# Binder design against a Haladaptatus transcription factor

The target was a transcription factor from Haladaptatus.

Target sequence: MSETGIDEEFAEEIATTCRTGIGDTLRSVIHFTQDGFDLLYLRSDLHGGDRELAKERKSVFVENERLGFDTHETYRRLADEGFEPAIGEYELTIRAFSDGFVSRVIVGDHGVLLTSDSLHIADFEDVAVSLRTMLTHRFGSE

Starting binder sequence: SNYYRELVLYIRVGDNLYEVTVLKNKNDDDPDDLDVSIEPYDPSEEIDEDDLDEVEERAREFARRLFARR

Backbone model:
Amino acid sequence: MSETGIDEEFAEEIATTCRTGIGDTLRSVIHFTQDGFDLLYLRSDLHGGDRELAKERKSVFVENERLGFDTHETYRRLADEGFEPAIGEYELTIRAFSDGFVSRVIVGDHGVLLTSDSLHIADFEDVAVSLRTMLTHRFGSE
Amino acid sequence: SNYYRELVLYIRVGDNLYEVTVLKNKNDDDPDDLDVSIEPYDPSEEIDEDDLDEVEERAREFARRLFARR
């Protein structure tokens, strides 16, 4: 049972988009909301292929990224009200660690999180455009 | 469209670990037009003011290299 309401076909579209755009350094892909998350892709060499264990381990990353739902909405509201110079619409987030990257996009109440061994920014920028478009068409009216 | 990117780095100086957030406008060609904010990784800790220049410089350098297209 999906925790986020994502259907299997759409989940596969997201996973394929990320795998194609990022390549072999991609470790995992997650769709998340405030209330749940679904592991869409796990590279076969991780956690012995144990998707249940991998999902349990990824919950920490998801909880951290849920903060983005409020943060980016707040920036948008402040800009609309004239309190901050307009910096534009939120596009993507990259967290750089010594041993890898955690990257994500958020559209409305939906996020997609990727983990990877390395990151080429131009590749992820293209993936992010695709993910934002997919999430907007499937879930958003914005 | 006018979009921004968020980069988050984890930078250690001595025993202090910092979470650094860098915002970069997608269409801005100026490599120094970065909005940098620095927080202690552990929110219960205080910032050591002596660390800030080093932390900011390391964050800006990483951001410039990451966002520069090869």
């Amino acid at each position: 049972m999906s925790e986020t309401g994502i259907d299997e076909e759409f989940a596969e579209e997201i996973a394929t988009t990320c795998r194609t755009g990022i390549g072999d350094t991609l470790r995992s892909v997650i769709h998340f909301t405030q209330d749940g998350f679904d592991l869409l892709y796990l590279r076969s060499d991780l956690h012995g292929g144990d998707r249940e264990l991998a999902k349990e381990r990824k919950s920490v990353f998801v909880e951290n990224e849920r903060l983005g739902f409020d943060t980016h909405e707040t920036y948008r509201r402040l800009a609309d009200e004239g309190f901050e110079p307009a910096i534009g619409e939120y596009e993507l987030t990259i967290r750089a660690f010594s041993d890898g990257f955690v990257s994500r996009v958020i559209v409305g109440d939906h996020g997609v999180l990727l983990t990877s061994d390395s990151l080429h920014i131009a590749d992820f920028e293209d993936v992010a455009v695709s993910l934002r478009t997919m999430l907007t068409h499937r879930f958003g009216s914005e | 469209s006018n979009y921004y990117r968020e980069l988050v780095l984890y930078i250690r100086v001595g025993d202090n670990l910092y979470e650094v957030t860098v915002l970069k406008n997608k269409n801005d060609d100026d490599p120094d037009d970065l909005d940098v904010s620095i927080e202690p990784y552990d929110p219960s800790e205080e910032i050591d003011e002596d660390d800030l220049d080093e932390v900011e410089e390391r964050a800006r350098e990483f951001a410039r290299r990451l966002f520069a297209r090869r």

All structures and effects on binding were computed, so they are plausible estimates rather than measurements.

## Mutant 1

The binder replacements p.Tyr4Lys, p.Glu6Leu, p.Tyr10Gln and p.Arg69Lys greatly reduced predicted binding relative to the starting design, the initial reference. In the binder's first strand, Tyr4 and Tyr10 had hydrogen-bonded to target His72 and Arg95, respectively, and Glu6 had formed a salt bridge with target Arg104, which leucine cannot do. Binder loop residue Arg69 had only grazed the target. The mutant could not be placed reliably, and no single replacement could be blamed.

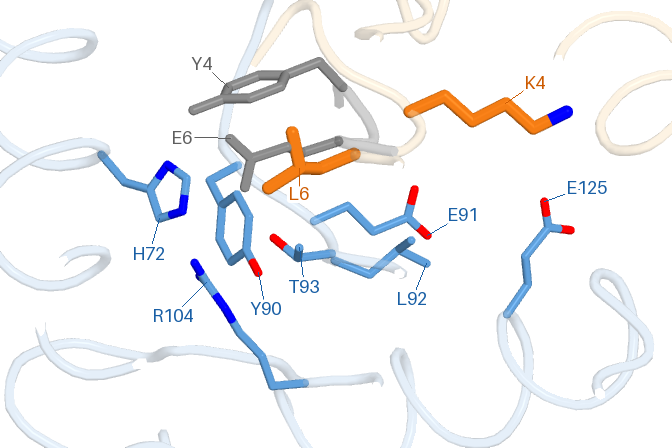
Replacements p.Tyr4Lys and p.Glu6Leu overlaid on the reference pose near target His72 and Arg104, with old side chains gray, new ones orange and target residues blue. These views use one predicted model apiece and draw its polar contacts as dashes; the discussion ignores those that don't recur across predictions.

## Mutant 2

Combining p.Tyr4Trp, p.Leu7Arg, p.Leu9Lys and p.Phe62Leu was expected to reduce affinity sharply. Binder Leu7 had rested against target Ile94, while binder Phe62 and, marginally, Leu9 had met target Ala96. No trustworthy complex emerged. Positive charges beside this nonpolar patch were one plausible cause.

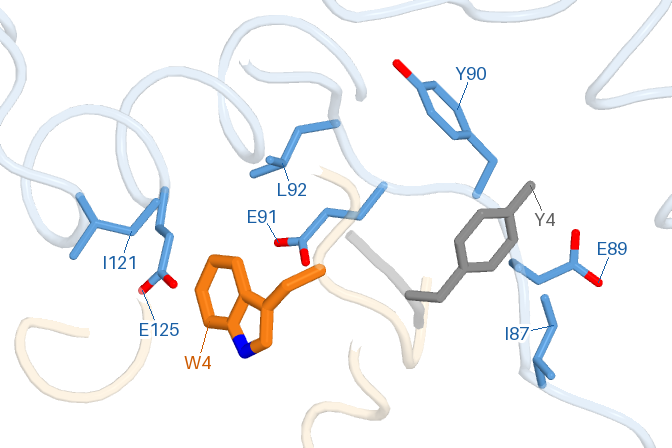
Replacement p.Tyr4Trp overlaid on the reference pose near target Ile87, Glu89 and Tyr90.

## Mutant 3

With p.Arg5Lys, p.Leu7Pro, p.Tyr10Gln and p.Lys26Ala, predicted binding fell steeply. Binder Arg5 and Lys26 had formed salt bridges with target Glu125 and Glu91, respectively; the mutant's placement was uncertain. Proline lacks an amide hydrogen and may have distorted the binder's first strand, which had paired with the target's backbone, although its effect was not isolated.

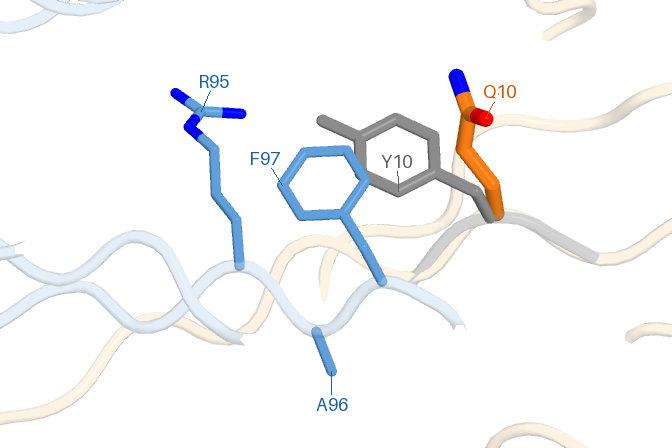
Replacement p.Tyr10Gln overlaid on the reference pose beside target Arg95 and Phe97.

## Mutant 4

Together, p.Asn2Asp, p.Tyr4Val, p.Glu6Arg and p.Leu7Arg strongly reduced predicted binding. Without a dependable model of the complex, only the old contacts offered clues. Binder position 6 now carried a charge that could repel target Arg104, and position 4 lacked the ring that had lain along target Ile87 to Tyr90.

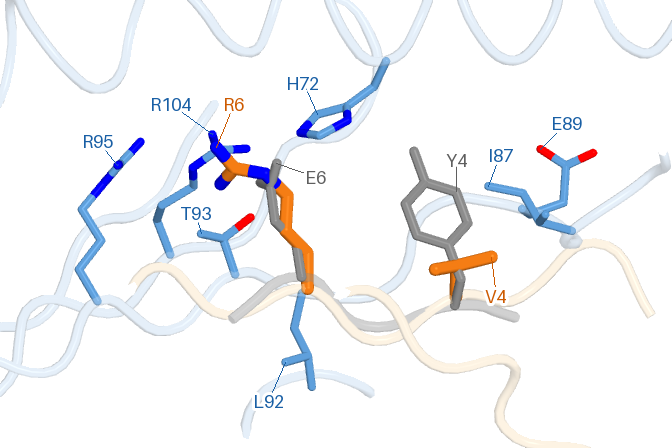
Replacements p.Tyr4Val and p.Glu6Arg overlaid on the reference pose near target His72, Thr93 and Arg104.

## Mutant 5

The single replacement p.Asn2Tyr was expected to reduce affinity. This binder loop position kept its backbone hydrogen bond to target Glu89 but lost contact with target Gly88. The smaller asparagine apparently fitted that loop better.

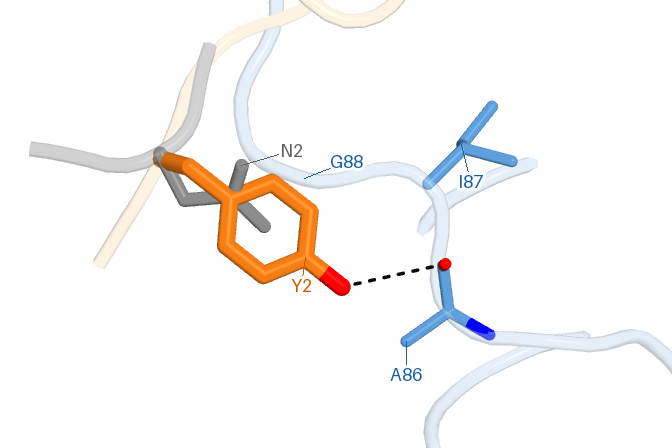
Replacement p.Asn2Tyr beside target Ala86, Ile87 and Gly88.

## Mutant 6

In the binder's helix, p.Leu66Phe improved predicted binding. Leucine had scarcely reached target Ile94 and Ile121, whereas phenylalanine nestled against both and against target Phe101. The larger ring probably filled this hydrophobic patch more completely. This mutant became the reference.

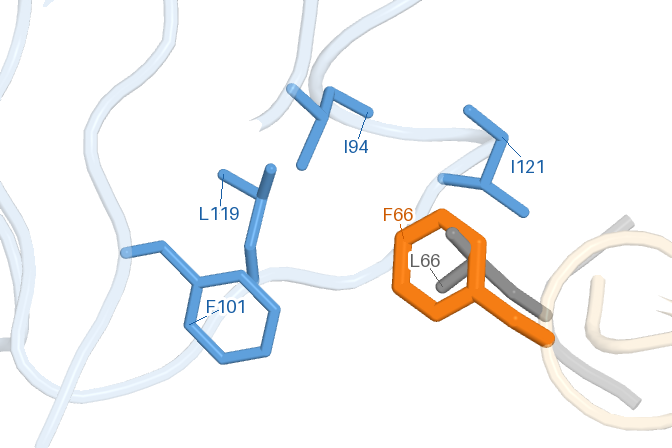
Replacement p.Leu66Phe among target Ile94, Phe101 and Ile121.

## Mutant 7

After p.Phe62Tyr, in the same helix, predicted binding was essentially unchanged. Either ring lay against target Ala96, and the added hydroxyl found no partner on the target. The reference kept phenylalanine.

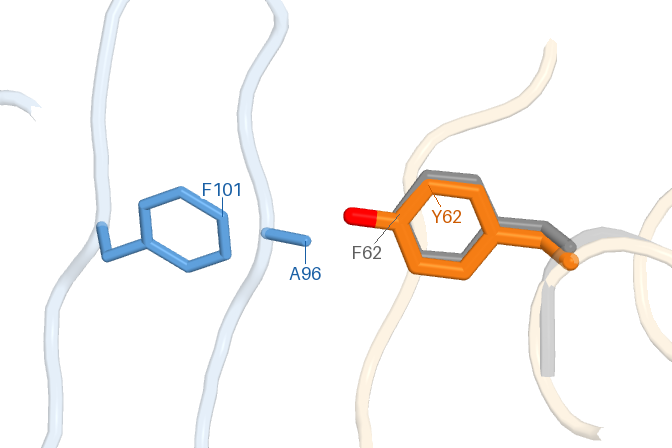
Replacement p.Phe62Tyr near target Ala96 and Phe101.

## Mutant 8

On its own, p.Tyr4Gly greatly reduced predicted binding. Binder Tyr4 had hydrogen-bonded to target His72 and covered the target loop from Ile87 to Tyr90; with glycine, no convincing bound arrangement was found. This isolated Tyr4 as important, presumably because glycine both removed the ring and loosened the strand.

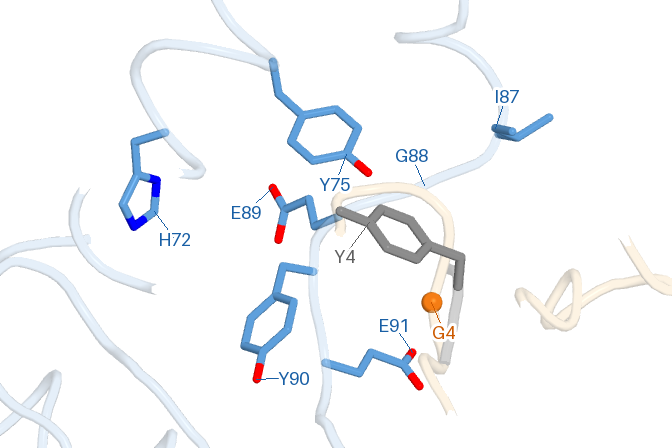
Replacement p.Tyr4Gly near target His72, Tyr75 and Ile87 to Glu91.

## Mutant 9

The pair p.Arg5Tyr and p.Leu23Ile was expected to enhance affinity. Binder position 5 exchanged its salt bridge with target Glu125 for a hydrogen bond, stayed against target Leu92, and added contacts with target Glu91 and Ile121. In the binder's second strand, Ile23 settled against target Ile87, which leucine had only brushed. Closer packing at either site could have explained the gain, and both replacements entered the reference.

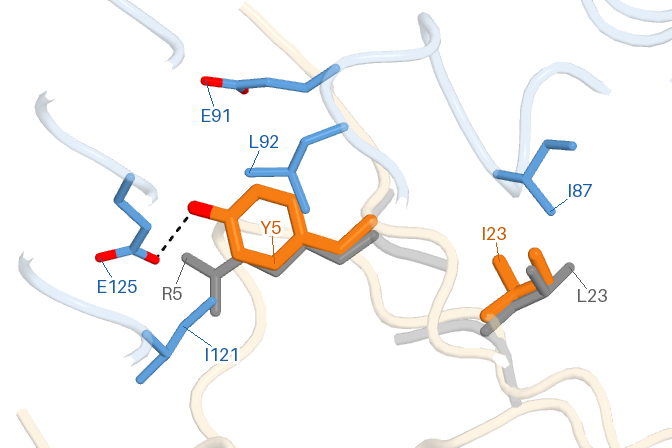
Replacements p.Arg5Tyr and p.Leu23Ile with target Ile87, Leu92, Ile121 and Glu125.

## Mutant 10

Shortening a first-strand side chain through p.Leu9Val left predicted binding about the same. Both residues only skimmed target Ala96, suggesting that little depended on this contact. Binder Ile23 also lost its packing against target Ile87, without evident cost. The replacement was not retained.

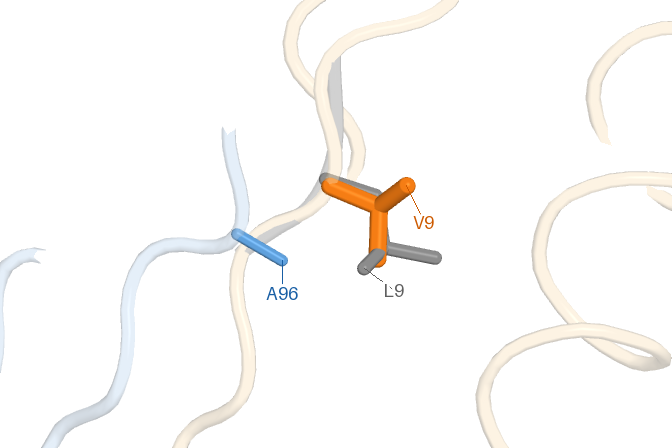
Replacement p.Leu9Val beside target Ala96.

## Mutant 11

With p.Tyr10Phe, predicted binding was reduced. The ring still met target Phe97, but the hydrogen bond to target Arg95 disappeared, so the hydroxyl probably mattered. Binder Lys26 also lost its packing against target Glu91.

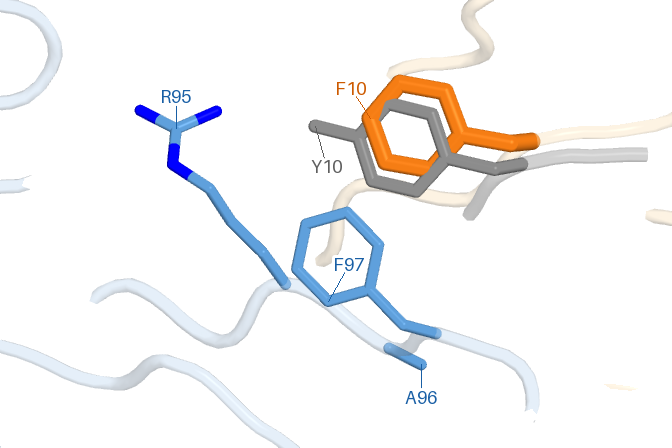
Replacement p.Tyr10Phe beside target Arg95 and Phe97.

## Mutant 12

The combination of p.Asp28Ser, p.Asp35Leu, p.Asp50Ser and p.Phe62Tyr improved predicted binding. None of the three binder aspartates had consistently touched the target, and among their successors only Leu35, in the third strand, brushed it, at target Ile87. Binder Tyr62 remained against target Ala96, while binder Glu19 gained a salt bridge with target Arg95.

Contacts at the replaced positions did not explain the gain, and p.Phe62Tyr alone had been neutral. Removing negative charge may have suited this acidic target. All four replacements passed into the reference.

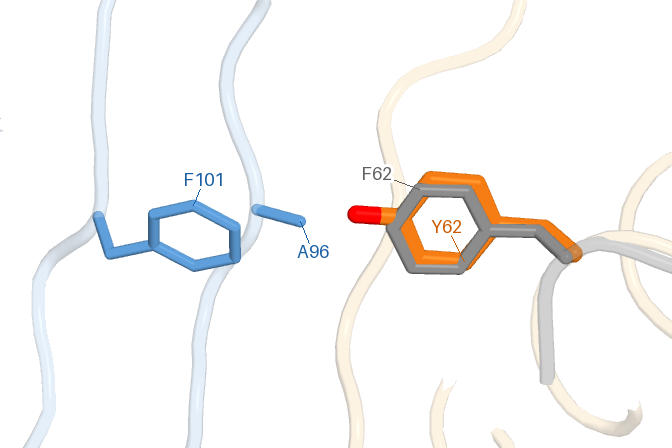
Replacement p.Phe62Tyr with target Ala96 and Phe101.

## Mutant 13

Introducing p.Tyr5Asn, p.Glu6Trp, p.Leu9Pro and p.Arg69Glu was expected to reduce affinity severely. Binder Asn5 still hydrogen-bonded to target Glu125 but packed less extensively. Binder Trp6 reached target Thr71, His72 and Tyr90, yet gave up the salt bridge to target Arg104 and the hydrogen bond to target Thr93. Binder Tyr4 also lost its bond to target His72. The added bulk apparently could not offset these losses or possible strain from proline.

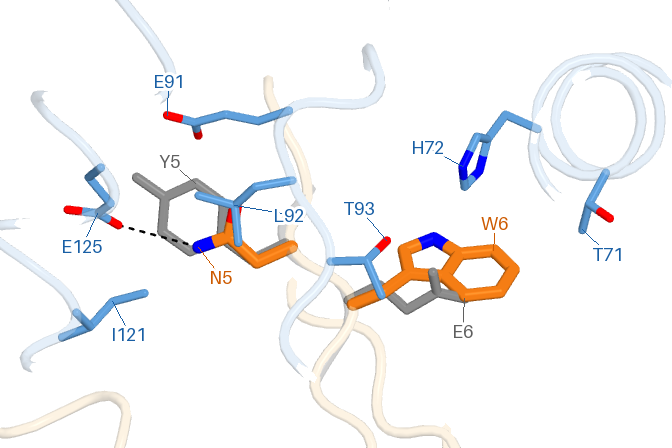
Replacements p.Glu6Trp and p.Tyr5Asn near target Thr71, His72, Thr93 and Glu125.

## Mutant 14

When p.Asn2Val accompanied p.Glu6Tyr, predicted binding was greatly reduced. Both positions kept their backbone hydrogen bonds. Binder Tyr6 gained contact with target Tyr90 but, like tryptophan, lacked glutamate's polar links to target Thr93 and Arg104. The bridge from binder Glu19 to target Arg95 vanished too. The pattern suggested a preference for glutamate at position 6, though it was never replaced alone.

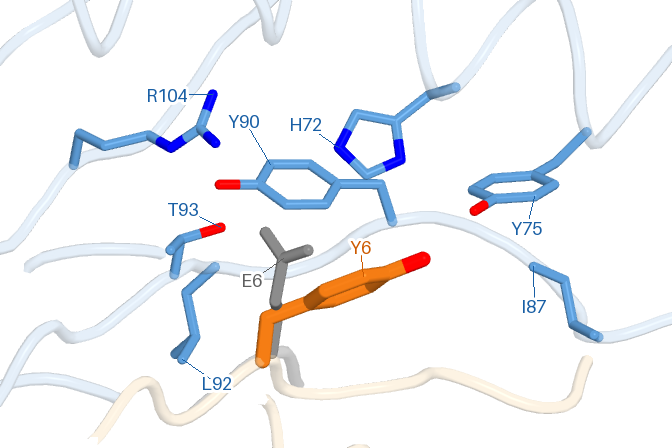
Replacement p.Glu6Tyr near target Tyr90, Thr93 and Arg104.

## Mutant 15

The set p.Tyr5Asn, p.Tyr10Met, p.Glu19Val and p.Phe66Leu brought a large reduction in predicted binding. Binder Met10 and Val19 made no lasting target contact, costing target Arg95 both a hydrogen bond and a salt bridge. Binder Leu66 only skirted the hydrophobic patch, and Asn5 covered less than tyrosine had. These losses probably added up, despite new contacts near the target's Ile87 to Glu91 loop.

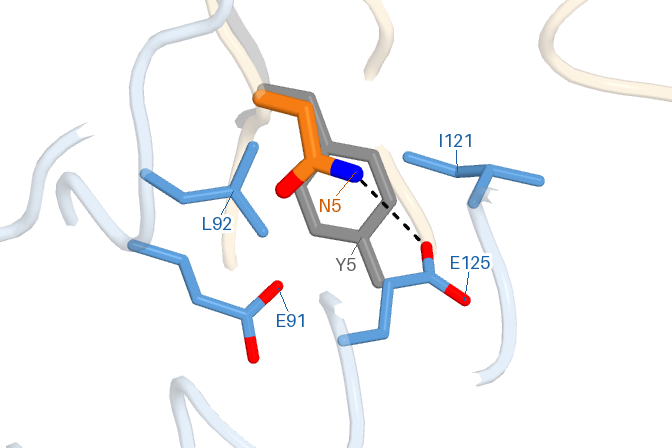
Replacement p.Tyr5Asn near target Glu91, Leu92 and Glu125.

## Mutant 16

Pairing p.Tyr4Gly with p.Ile23Thr was expected to reduce affinity greatly. Binder Gly4 made only backbone hydrogen bonds, to target Glu91 and Leu92, and binder Thr23 no longer engaged target Ile87. Binder Glu6 gained a hydrogen bond to target His72 but lost its bridge to target Arg104. Judging from mutant 8, removing Tyr4 could have sufficed to cause the decline.

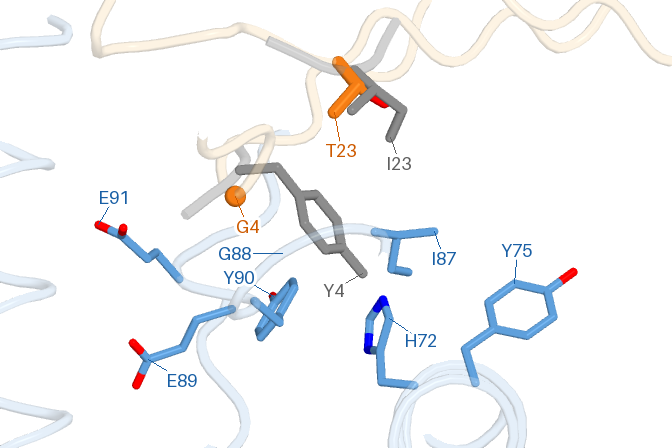
Replacements p.Tyr4Gly and p.Ile23Thr near target His72, Ile87 and Glu91.

## What the predictions favored

The best design was mutant 12, with predicted binding greatly improved over the start. It carried p.Arg5Tyr, p.Leu23Ile, p.Asp28Ser, p.Asp35Leu, p.Asp50Ser, p.Phe62Tyr and p.Leu66Phe.

Final binder sequence: SNYYYELVLYIRVGDNLYEVTVIKNKNSDDPDDLLVSIEPYDPSEEIDESDLDEVEERAREYARRFFARR

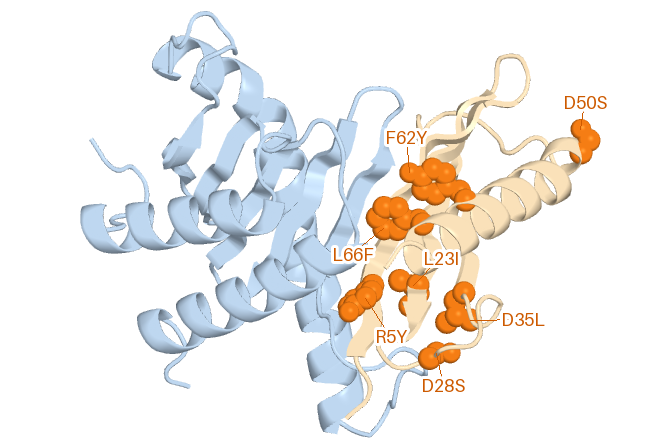
The final complex, with the target pale blue, the binder pale orange and side chains that differ from the start as orange spheres.

The predictions favored a binder strand paired through its backbone with the target between Glu89 and Ala96. Single replacements gave the clearest support to three aromatic binder residues: Tyr4 for target His72 and the nearby loop, Tyr10 with its hydroxyl for target Arg95, and Phe66 for target Ile94, Phe101 and Ile121.

Combined replacements pointed, less firmly, to glutamates at binder positions 6 and 19 opposite target Arg104 and Arg95, tyrosine at 5 beside target Glu125, nonpolar residues at 7 and 23 against target Ile94 and Ile87, and fewer peripheral aspartates. Binder position 9 tolerated leucine or valine, and 62 phenylalanine or tyrosine.

The predictions disfavored glycine at binder position 4, tyrosine at 2 and phenylalanine at 10. More tentatively, they argued against proline in the pairing strand, positive charge beside the hydrophobic patch, and trading the Glu6 salt bridge for bulk.